Shaping a nanobody against a Rhizobium T5orf172 domain-containing protein

A glycine, the one residue without a side chain, sits within a helix at the binding site of this target, a T5orf172 domain-containing protein from Rhizobium. Valine and leucines lie around it, and a second helix and the C-terminal tail complete the site. The binder is a nanobody. All structures and outcomes here come from computation, and none has been measured.

Target sequence: MPTVKDDYLYVLTHPLYPNLCKIGKTFRPKERLSTYNTSDPYRRFTFAHVEPVFDKNLGEKVVHGLLASFRIGRTEWFRCHPDDAVRTLRSIHASTFVTE

Starting nanobody: QVQLQESGGGLVQAGGSLRLSCAASGTTSDIAAEGWYRQAPGKERELVASIYSFGLILYADSVKGRFTISRDNAKNTVYLQMNSLKPEDTAVYYCAVMIIDLGRGAPPQDYWGQGTQVTVSS

Predicted structure:
């Protein structure tokens, strides 16, 4: 029986904050994005990237740790261009520290 | 570029201890993670232990409580203290580092050592 991965990390963006991003985790990317957009009358939140991962709790911890110097206060928002966040997020998936 | 040199391997009796060292040289300022992997004959390479620049430490289940990873920042050296060694710990052990340099826009780069043999007898 094939194993279905349902752990994801995402990079959330909003056009009002083009050089910021939020990095989070979810089992359900589409539902999570919809929830963000209930708080925006123009529904302009988007995911710059959604990355399937083996363990979303660990993956989020790693990415937040690698980007800690860019973190805004105690939030999960980072002063980090979405492209740089995506590269960091993909590094935990393609890392040679995890070999099959 | 980073060069890695492992040392401390060898032959040891079951129940014994070894300490592996991995000295990094070259451009080491952007090391984001360091770790030890091992590969036994006929098996796939597996993670043994890793340590991230922000302090997270991970161990394979098979070595928890017996192995300890640590880092000496002044020497750019990572250690793997291996206690209560078992014959199934016999493998070539590799040190590896991951470099992340967001300022250059390059993907993460991984560097590997040449490997050091650990053999646990009887």
């Amino acid at each position: 029986m094939p194993t279905v991965k349902d752990d994801y990390l995402y990079v959330l963006t909003h056009p009002l904050y083009p050089n910021l991003c939020k990095i989070g985790k979810t089992f359900r990317p589409k539902e999570r994005l919809s929830t963000y957009n209930t708080s925006d009358p123009y529904r302009r939140f988007t995911f710059a990237h959604v990355e399937p991962v083996f363990d979303k709790n660990l993956g989020e911890k790693v990415v937040h740790g690698l980007l800690a110097s860019f973190r805004i206060g105690r939030t999960e928002w980072f002063r980090c261009h979405p492209d740089d966040a995506v590269r960091t997020l993909r590094s935990i998936h393609a890392s040679t520290f995890v070999t099959e | 570029q980073v060069q890695l040199q492992e040392s401390g391997g060898g032959l040891v009796q079951a129940g014994g201890s070894l300490r592996l060292s991995c000295a990094a040289s070259g451009t080491t300022s952007d090391i984001a993670a360091e770790g030890w992997y091992r590969q036994a004959p006929g098996k796939e390479r597996e993670l043994v232990a890793s340590i991230y620049s922000f302090g997270l430490i991970l161990y394979a289940d098979s070595v928890k409580g017996r192995f300890t990873i640590s880092r000496d920042n002044a020497k750019n050296t990572v250690y793997l203290q291996m206690n209560s060694l078992k014959p199934e710990d016999t493998a070539v052990y590799y040190c590896a580092v991951m470099i992340i340099d967001l300022g250059r826009g390059a993907p993460p780069q991984d560097y590997w050592g040449q490997g050091t043999q650990v053999t646990v007898s009887s």

Numbering runs sequentially along each chain, without an antibody scheme. The glycine is target G65. At the start, the nanobody's CDR2 covers its helix, CDR3 reaches from target L66 and F70 across to S91 and S95, and framework Y37 hydrogen-bonds to the tail's backbone. Each variant is built on the best design so far and compared with it, and its mutations are kept only if the prediction improves.

Variant 1. A33K changes a CDR1 alanine resting on target F97, and I100Y a CDR3 isoleucine resting on target L66. With these mutations, predicted affinity holds about steady. Y100 lies against target R87 and T88 and hydrogen-bonds to T88, but K33 only grazes target S95, and binder M98 loses target F97. Gains and losses may cancel, and the starting design stays.

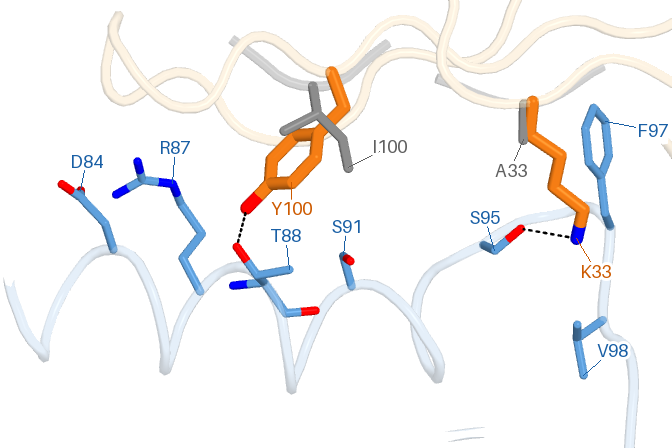
I100Y and A33K near target R87, T88, S95 and F97, with old side chains gray, new ones orange and target residues blue. In every panel, a dashed line is a polar contact in that particular model; a bond that most other predictions lack is treated as absent in the text.

Variant 2. Y52D and F54Y alter CDR2, where Y52 touches target V62 and F54 covers target V62, G65 and L66. The predicted binding outlook is strongly negative. No reliable pose emerges, so there are no new contacts to read. Both mutations bring polarity to a hydrophobic patch, and burying a carboxylate or hydroxyl there could be costly.

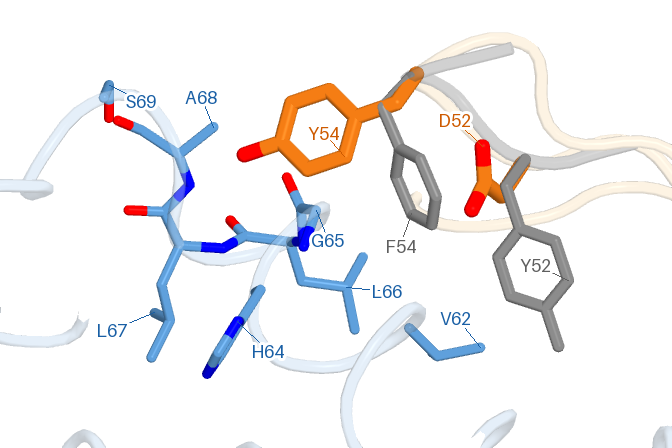
F54Y and Y52D laid onto the earlier pose, beside target V62, G65 and L66.

Variant 3. I57T changes a CDR2 residue with no lasting target contact, and M98F a CDR3 methionine lying against target S95 and F97. The pair is likely beneficial for binding and makes the new best design so far. F98 meets target A94 and S95, while T57 still has no stable partner. Binder Y37 and S50 gain hydrogen bonds to the backbone of target A94 and S95 respectively, and binder L47 reaches target T96, though A33 and Y37 release target F97. The rigid ring may help reseat the tail, but its effect is not separated from that of I57T.

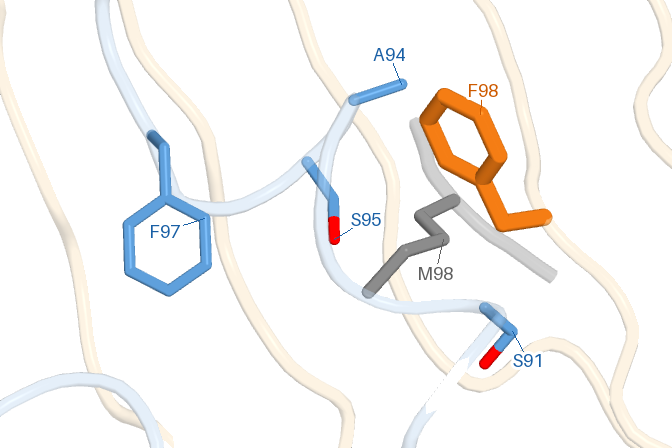
M98F beside target S91, A94, S95 and F97.

Variant 4. In CDR2, S50G removes the serine bonded to the backbone of target S95, and F54I replaces the ring over target V62, G65 and L66. This variant is predicted to lose much of its affinity. The complex cannot be modelled with confidence. Glycine has no hydroxyl to offer, and branched isoleucine may fit poorly where a glycine lets a flat ring approach the helix.

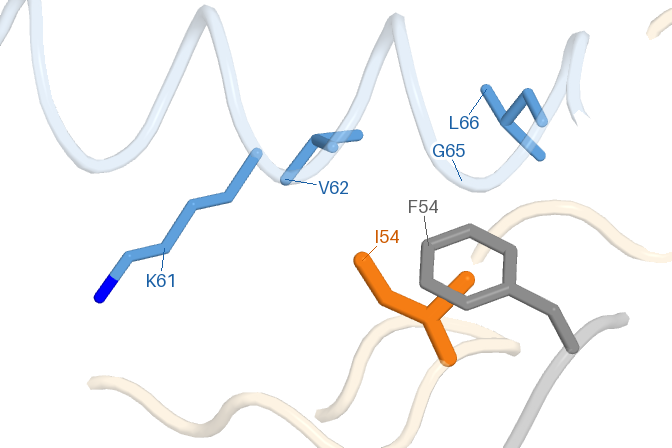
F54I beside target K61, V62, G65 and L66.

Variant 5. A32G trims a CDR1 alanine that grazes target L66, and D110Y replaces a CDR3 aspartate with no persistent contact. Through these mutations predicted affinity rises, and both are carried forward. The pose shifts, G32 still only brushes L66, and Y110 lies against target S91 and hydrogen-bonds to its backbone. Binder F98 gains target T88 and S91, and binder K64 bonds to the backbone of target E100, while the tail contacts gained in variant 3 lapse. Tyrosine plausibly supplies reach and surface that aspartate lacks, though the glycine may contribute.

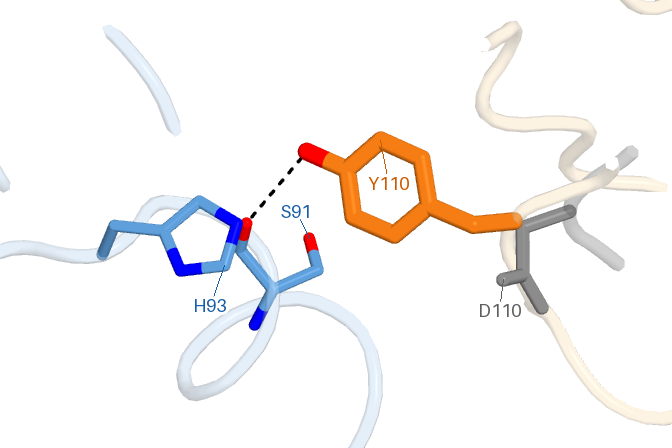
D110Y near target S91 and H93, with the old binder laid onto the new pose.

Variant 6. In CDR3, I100V shortens the residue now touching target L66 and L67, and P108F replaces a proline set against target D84 and R87. The outlook for binding is likely negative. In a shifted pose, V100 meets target L66 and F70, and F108 adds F70 to the proline's partners. Binder L102, however, loses target F70 and C80. The new ring may displace that leucine, or the loop may miss proline's stiffness.

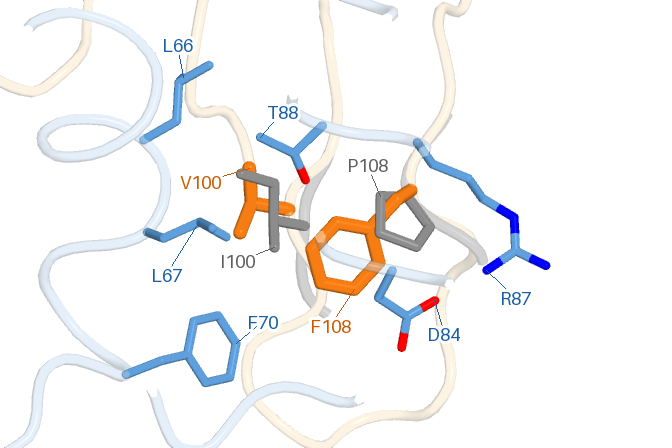
P108F and I100V among target L66, F70, D84 and R87.

Variant 7. In CDR2, Y52F removes the hydroxyl from a ring touching target V62 and L66, and L58M replaces a leucine touching the target's own L58. The pair is predicted to benefit binding and joins the best design so far. Both residues keep their partners, with F52 adding target S95 and T96, and M58 adding target T96 and F97. Binder Y37 regains its bond to target A94 and L47 returns to target T96, although K64 loses its bond and I100 leaves target L67. A nonpolar ring and a flexible methionine seem suited to bridging helix and tail, but their shares are unknown.

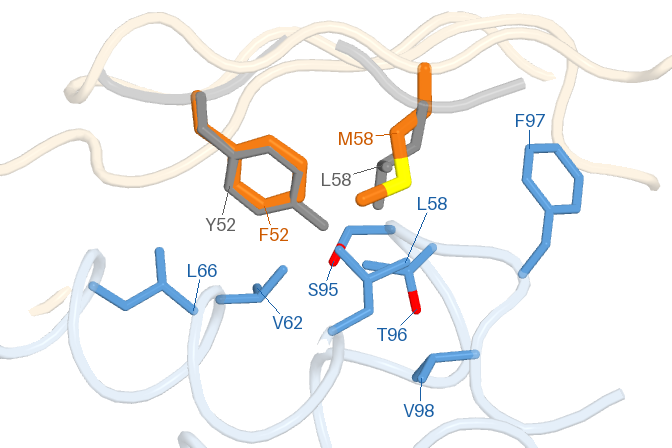
L58M and Y52F among target L58, V62, L66, S95, T96 and F97.

Variant 8. A33V enlarges a CDR1 alanine that now just brushes target L66, and P108A replaces the proline against target D84 and R87. The variant loses affinity in the prediction. V33 contacts target L66 and S95, and A108 hydrogen-bonds through its backbone to D84 but leaves R87. Binder Y110 loses a bond to the backbone of target S95. Valine may crowd that spot, or alanine may loosen CDR3.

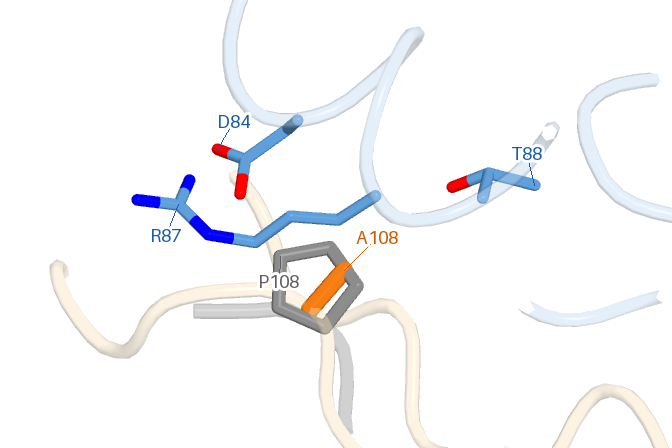
P108A beside target D84, R87 and T88.

Variant 9. F98Y and I100Y put tyrosines in CDR3, where F98 lies against target T88 and S91 and I100 against target L66. With this pair, computed affinity falls sharply. The binder docks differently: Y98 bonds to the backbone of target K61 and V62 and covers V62, G65 and L66, while Y100 meets target V62 and I92. Since Y100 was tolerated in variant 1, suspicion falls on the hydroxyl at 98 or on crowding between the rings.

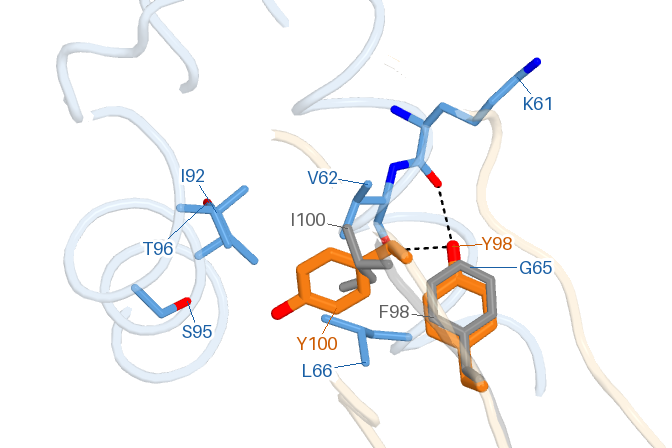
F98Y and I100Y near target K61, V62, G65, L66 and I92, with the old binder laid onto the new pose.

Variant 10. I100V shortens the isoleucine on target L66, and L102T replaces the CDR3 leucine nestled against target F70, C80 and D84. The modelled binding outlook is very unfavorable. The pose moves, both new residues touch only F70, and binder Y37 trades target A94 for H93. Threonine is probably too short and polar to fill the leucine's place.

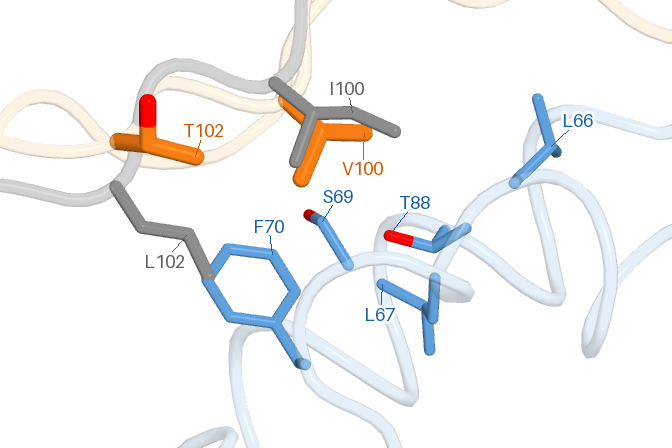
L102T and I100V near target L66 and F70, with the old binder laid onto the new pose.

Variant 11. A33T changes the alanine at the edge of target L66, and F54Y adds a hydroxyl to the ring over target V62, G65 and L66. Together they are likely to be highly detrimental to binding. No dependable pose is found. F54Y also appears in variant 2, which suggests that its hydroxyl is poorly accommodated, though it is never tested alone.

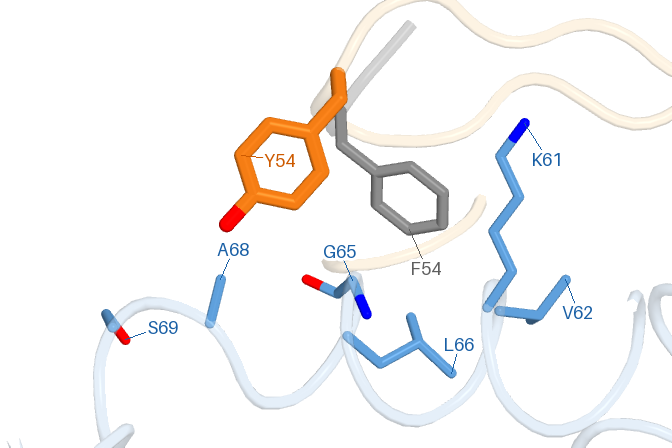
F54Y laid onto the earlier pose, near target V62, G65 and L66.

Variant 12. Y59V replaces a CDR2 tyrosine that skims target F97, and I100V shortens the isoleucine on target L66. The variant roughly keeps its predicted affinity and is not adopted. V59 remains peripheral, V100 moves to target F70, and binder F98 picks up L66, perhaps compensating. This tolerance of valine points to P108F and L102T as the likelier liabilities in variants 6 and 10.

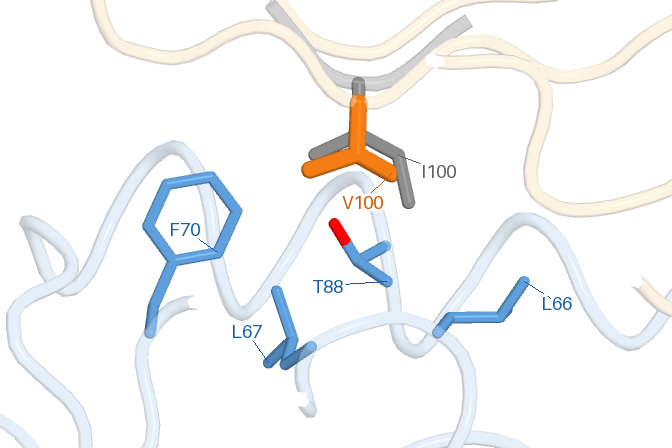
I100V among target L66, L67, F70 and T88.

Variant 13. M58R replaces the methionine spanning target L58, T96 and F97, and F98Q the ring on target T88 and S91. Once they are introduced, predicted affinity drops steeply. The model finds no convincing placement for the binder. A charge between hydrophobic residues and an amide in place of a ring could each undermine the packing.

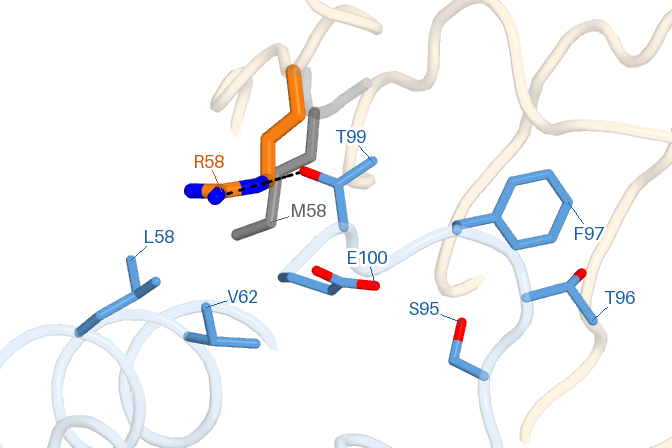
M58R among target L58, V62, T96 and F97.

Variant 14. A33Q lengthens the residue brushing target L66, and M58I replaces the methionine touching target L58, T96 and F97. The predicted outlook is much worse. The pose shifts, with Q33 only grazing target L66 and I92, and I58 only grazing target L58 and T96. Binder Y37 loses target A94, and L47 loses target F97. Isoleucine is hydrophobic too, so methionine's reach and flexibility may be what is missing.

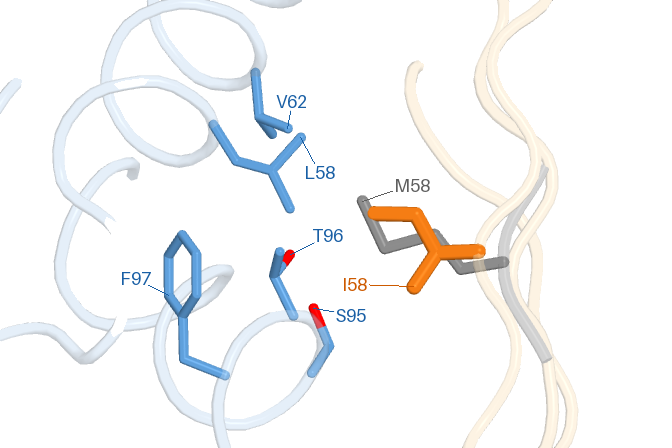
M58I among target L58, T96 and F97.

Variant 15. A33F puts a ring in place of the alanine near target L66, and P108S replaces the proline on target D84 and R87. The pair is expected to harm binding severely. F33 meets target S95, while S108 scarcely reaches R87. Binder P107 loses R87 as well, and Y110 loses its hydrogen bonds to S95. As in variant 8, crowding near S95 and a looser CDR3 are both plausible causes.

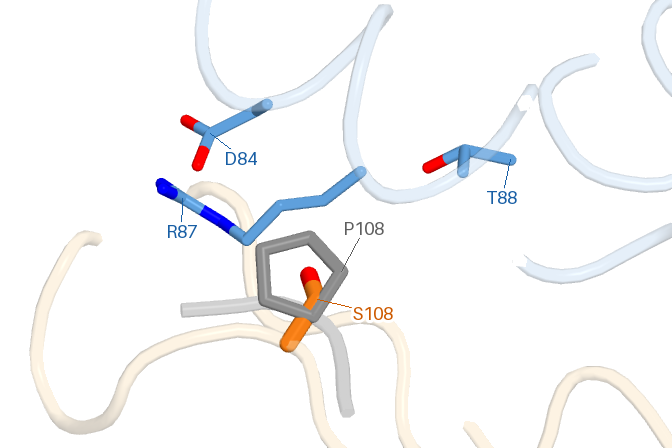
P108S beside target D84, R87 and T88.

Variant 16. F54W enlarges the ring on target V62, G65 and L66, and Y59L replaces the tyrosine skimming target F97. This variant suffers a large loss of predicted affinity. W54 keeps the same partners and L59 brushes the tail's end, but binder Y37 loses target A94 and L47 loses target T96. Since position 59 tolerated valine, the bulkier ring is the likelier cause, although its own contacts do not explain the loss.

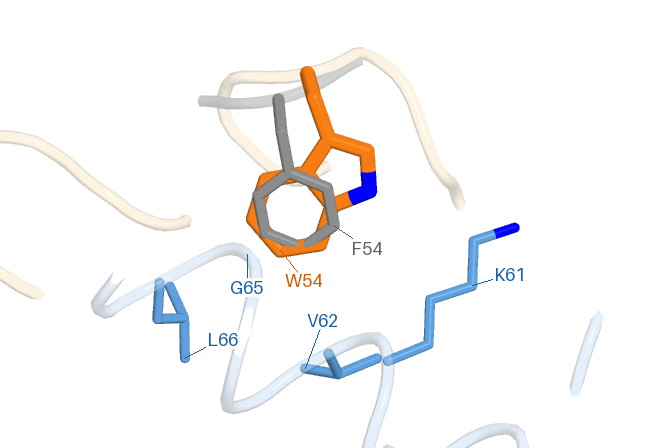
F54W beside target K61, V62, G65 and L66.

Variant 17. F98L replaces the ring on target T88 and S91, and Y110D removes the tyrosine that lies against target S91 and A94 and hydrogen-bonds to S91 and S95. With these mutations, modelled affinity falls a long way. In a shifted pose, L98 touches target S91 and F97, and D110 hardly reaches F97. Binder Y37 and S50 lose their bonds to the backbone of target A94 and S95. The two rings probably help hold this helix end in position.

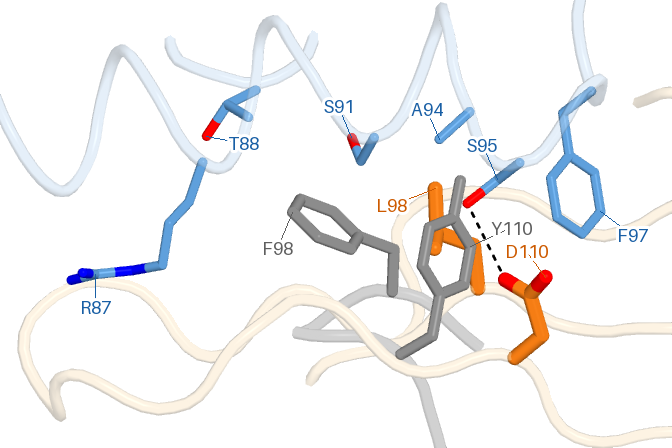
F98L and Y110D near target T88, S91, A94, S95 and F97.

Variant 18. P107I and P108F replace adjacent CDR3 prolines, both touching target R87 and the latter also D84. The binding outlook is likely negative. I107 makes no lasting contact, while F108 keeps the proline's partners and adds target T88. Binder F98 loses T88, L102 loses target C80, and Y110 no longer rests on target S91. As in variant 6, the ring appears to gain contact at its neighbors' expense.

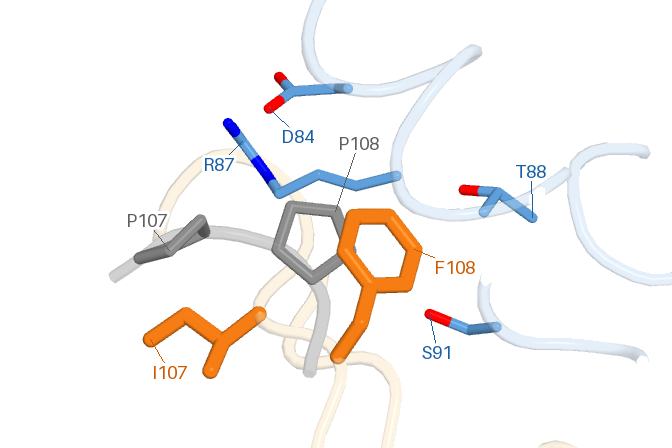
P108F and P107I beside target D84, R87, T88 and S91.

The best design overall is variant 7, which carries A32G, Y52F, I57T, L58M, M98F and D110Y. It is predicted to bind far better than the starting nanobody, and its interface is modelled with confidence.

Final nanobody: QVQLQESGGGLVQAGGSLRLSCAASGTTSDIGAEGWYRQAPGKERELVASIFSFGLTMYADSVKGRFTISRDNAKNTVYLQMNSLKPEDTAVYYCAVFIIDLGRGAPPQYYWGQGTQVTVSS

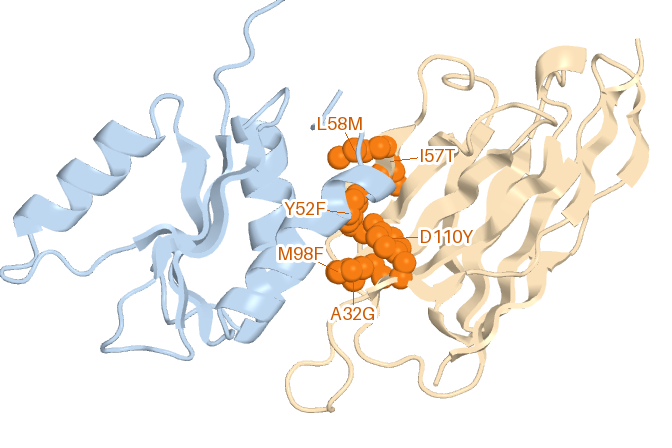
The final complex, with the target pale blue, the binder pale orange and side chains that differ from the start as orange spheres.

Because mutations come in pairs, what this target wants from each position remains an inference. The predictions favor nonpolar CDR2 side chains on the glycine-bearing helix: F54 over target V62, G65 and L66, with F52 and a flexible M58 bridging to the tail. At the end of the second helix, they favor binder Y37, S50 and Y110 as hydrogen-bond donors to the target backbone, with binder L47 against target S95, T96 and F97. In CDR3, they favor F98 on target T88 and S91, isoleucine or valine at 100, leucine at 102 against target F70 and C80, and prolines at 107 and 108 beside target R87.

The predictions disfavor charged or polar replacements at binder positions 52, 58, 98 and 102, isoleucine at 58, every tested substitute for F54 or P108, and losing the rings at 98 and 110 together. No variant that enlarges binder A33 improves the prediction, though lysine is tolerated early on. Extra contacts at a mutated residue are a poor guide when its neighbors lose theirs.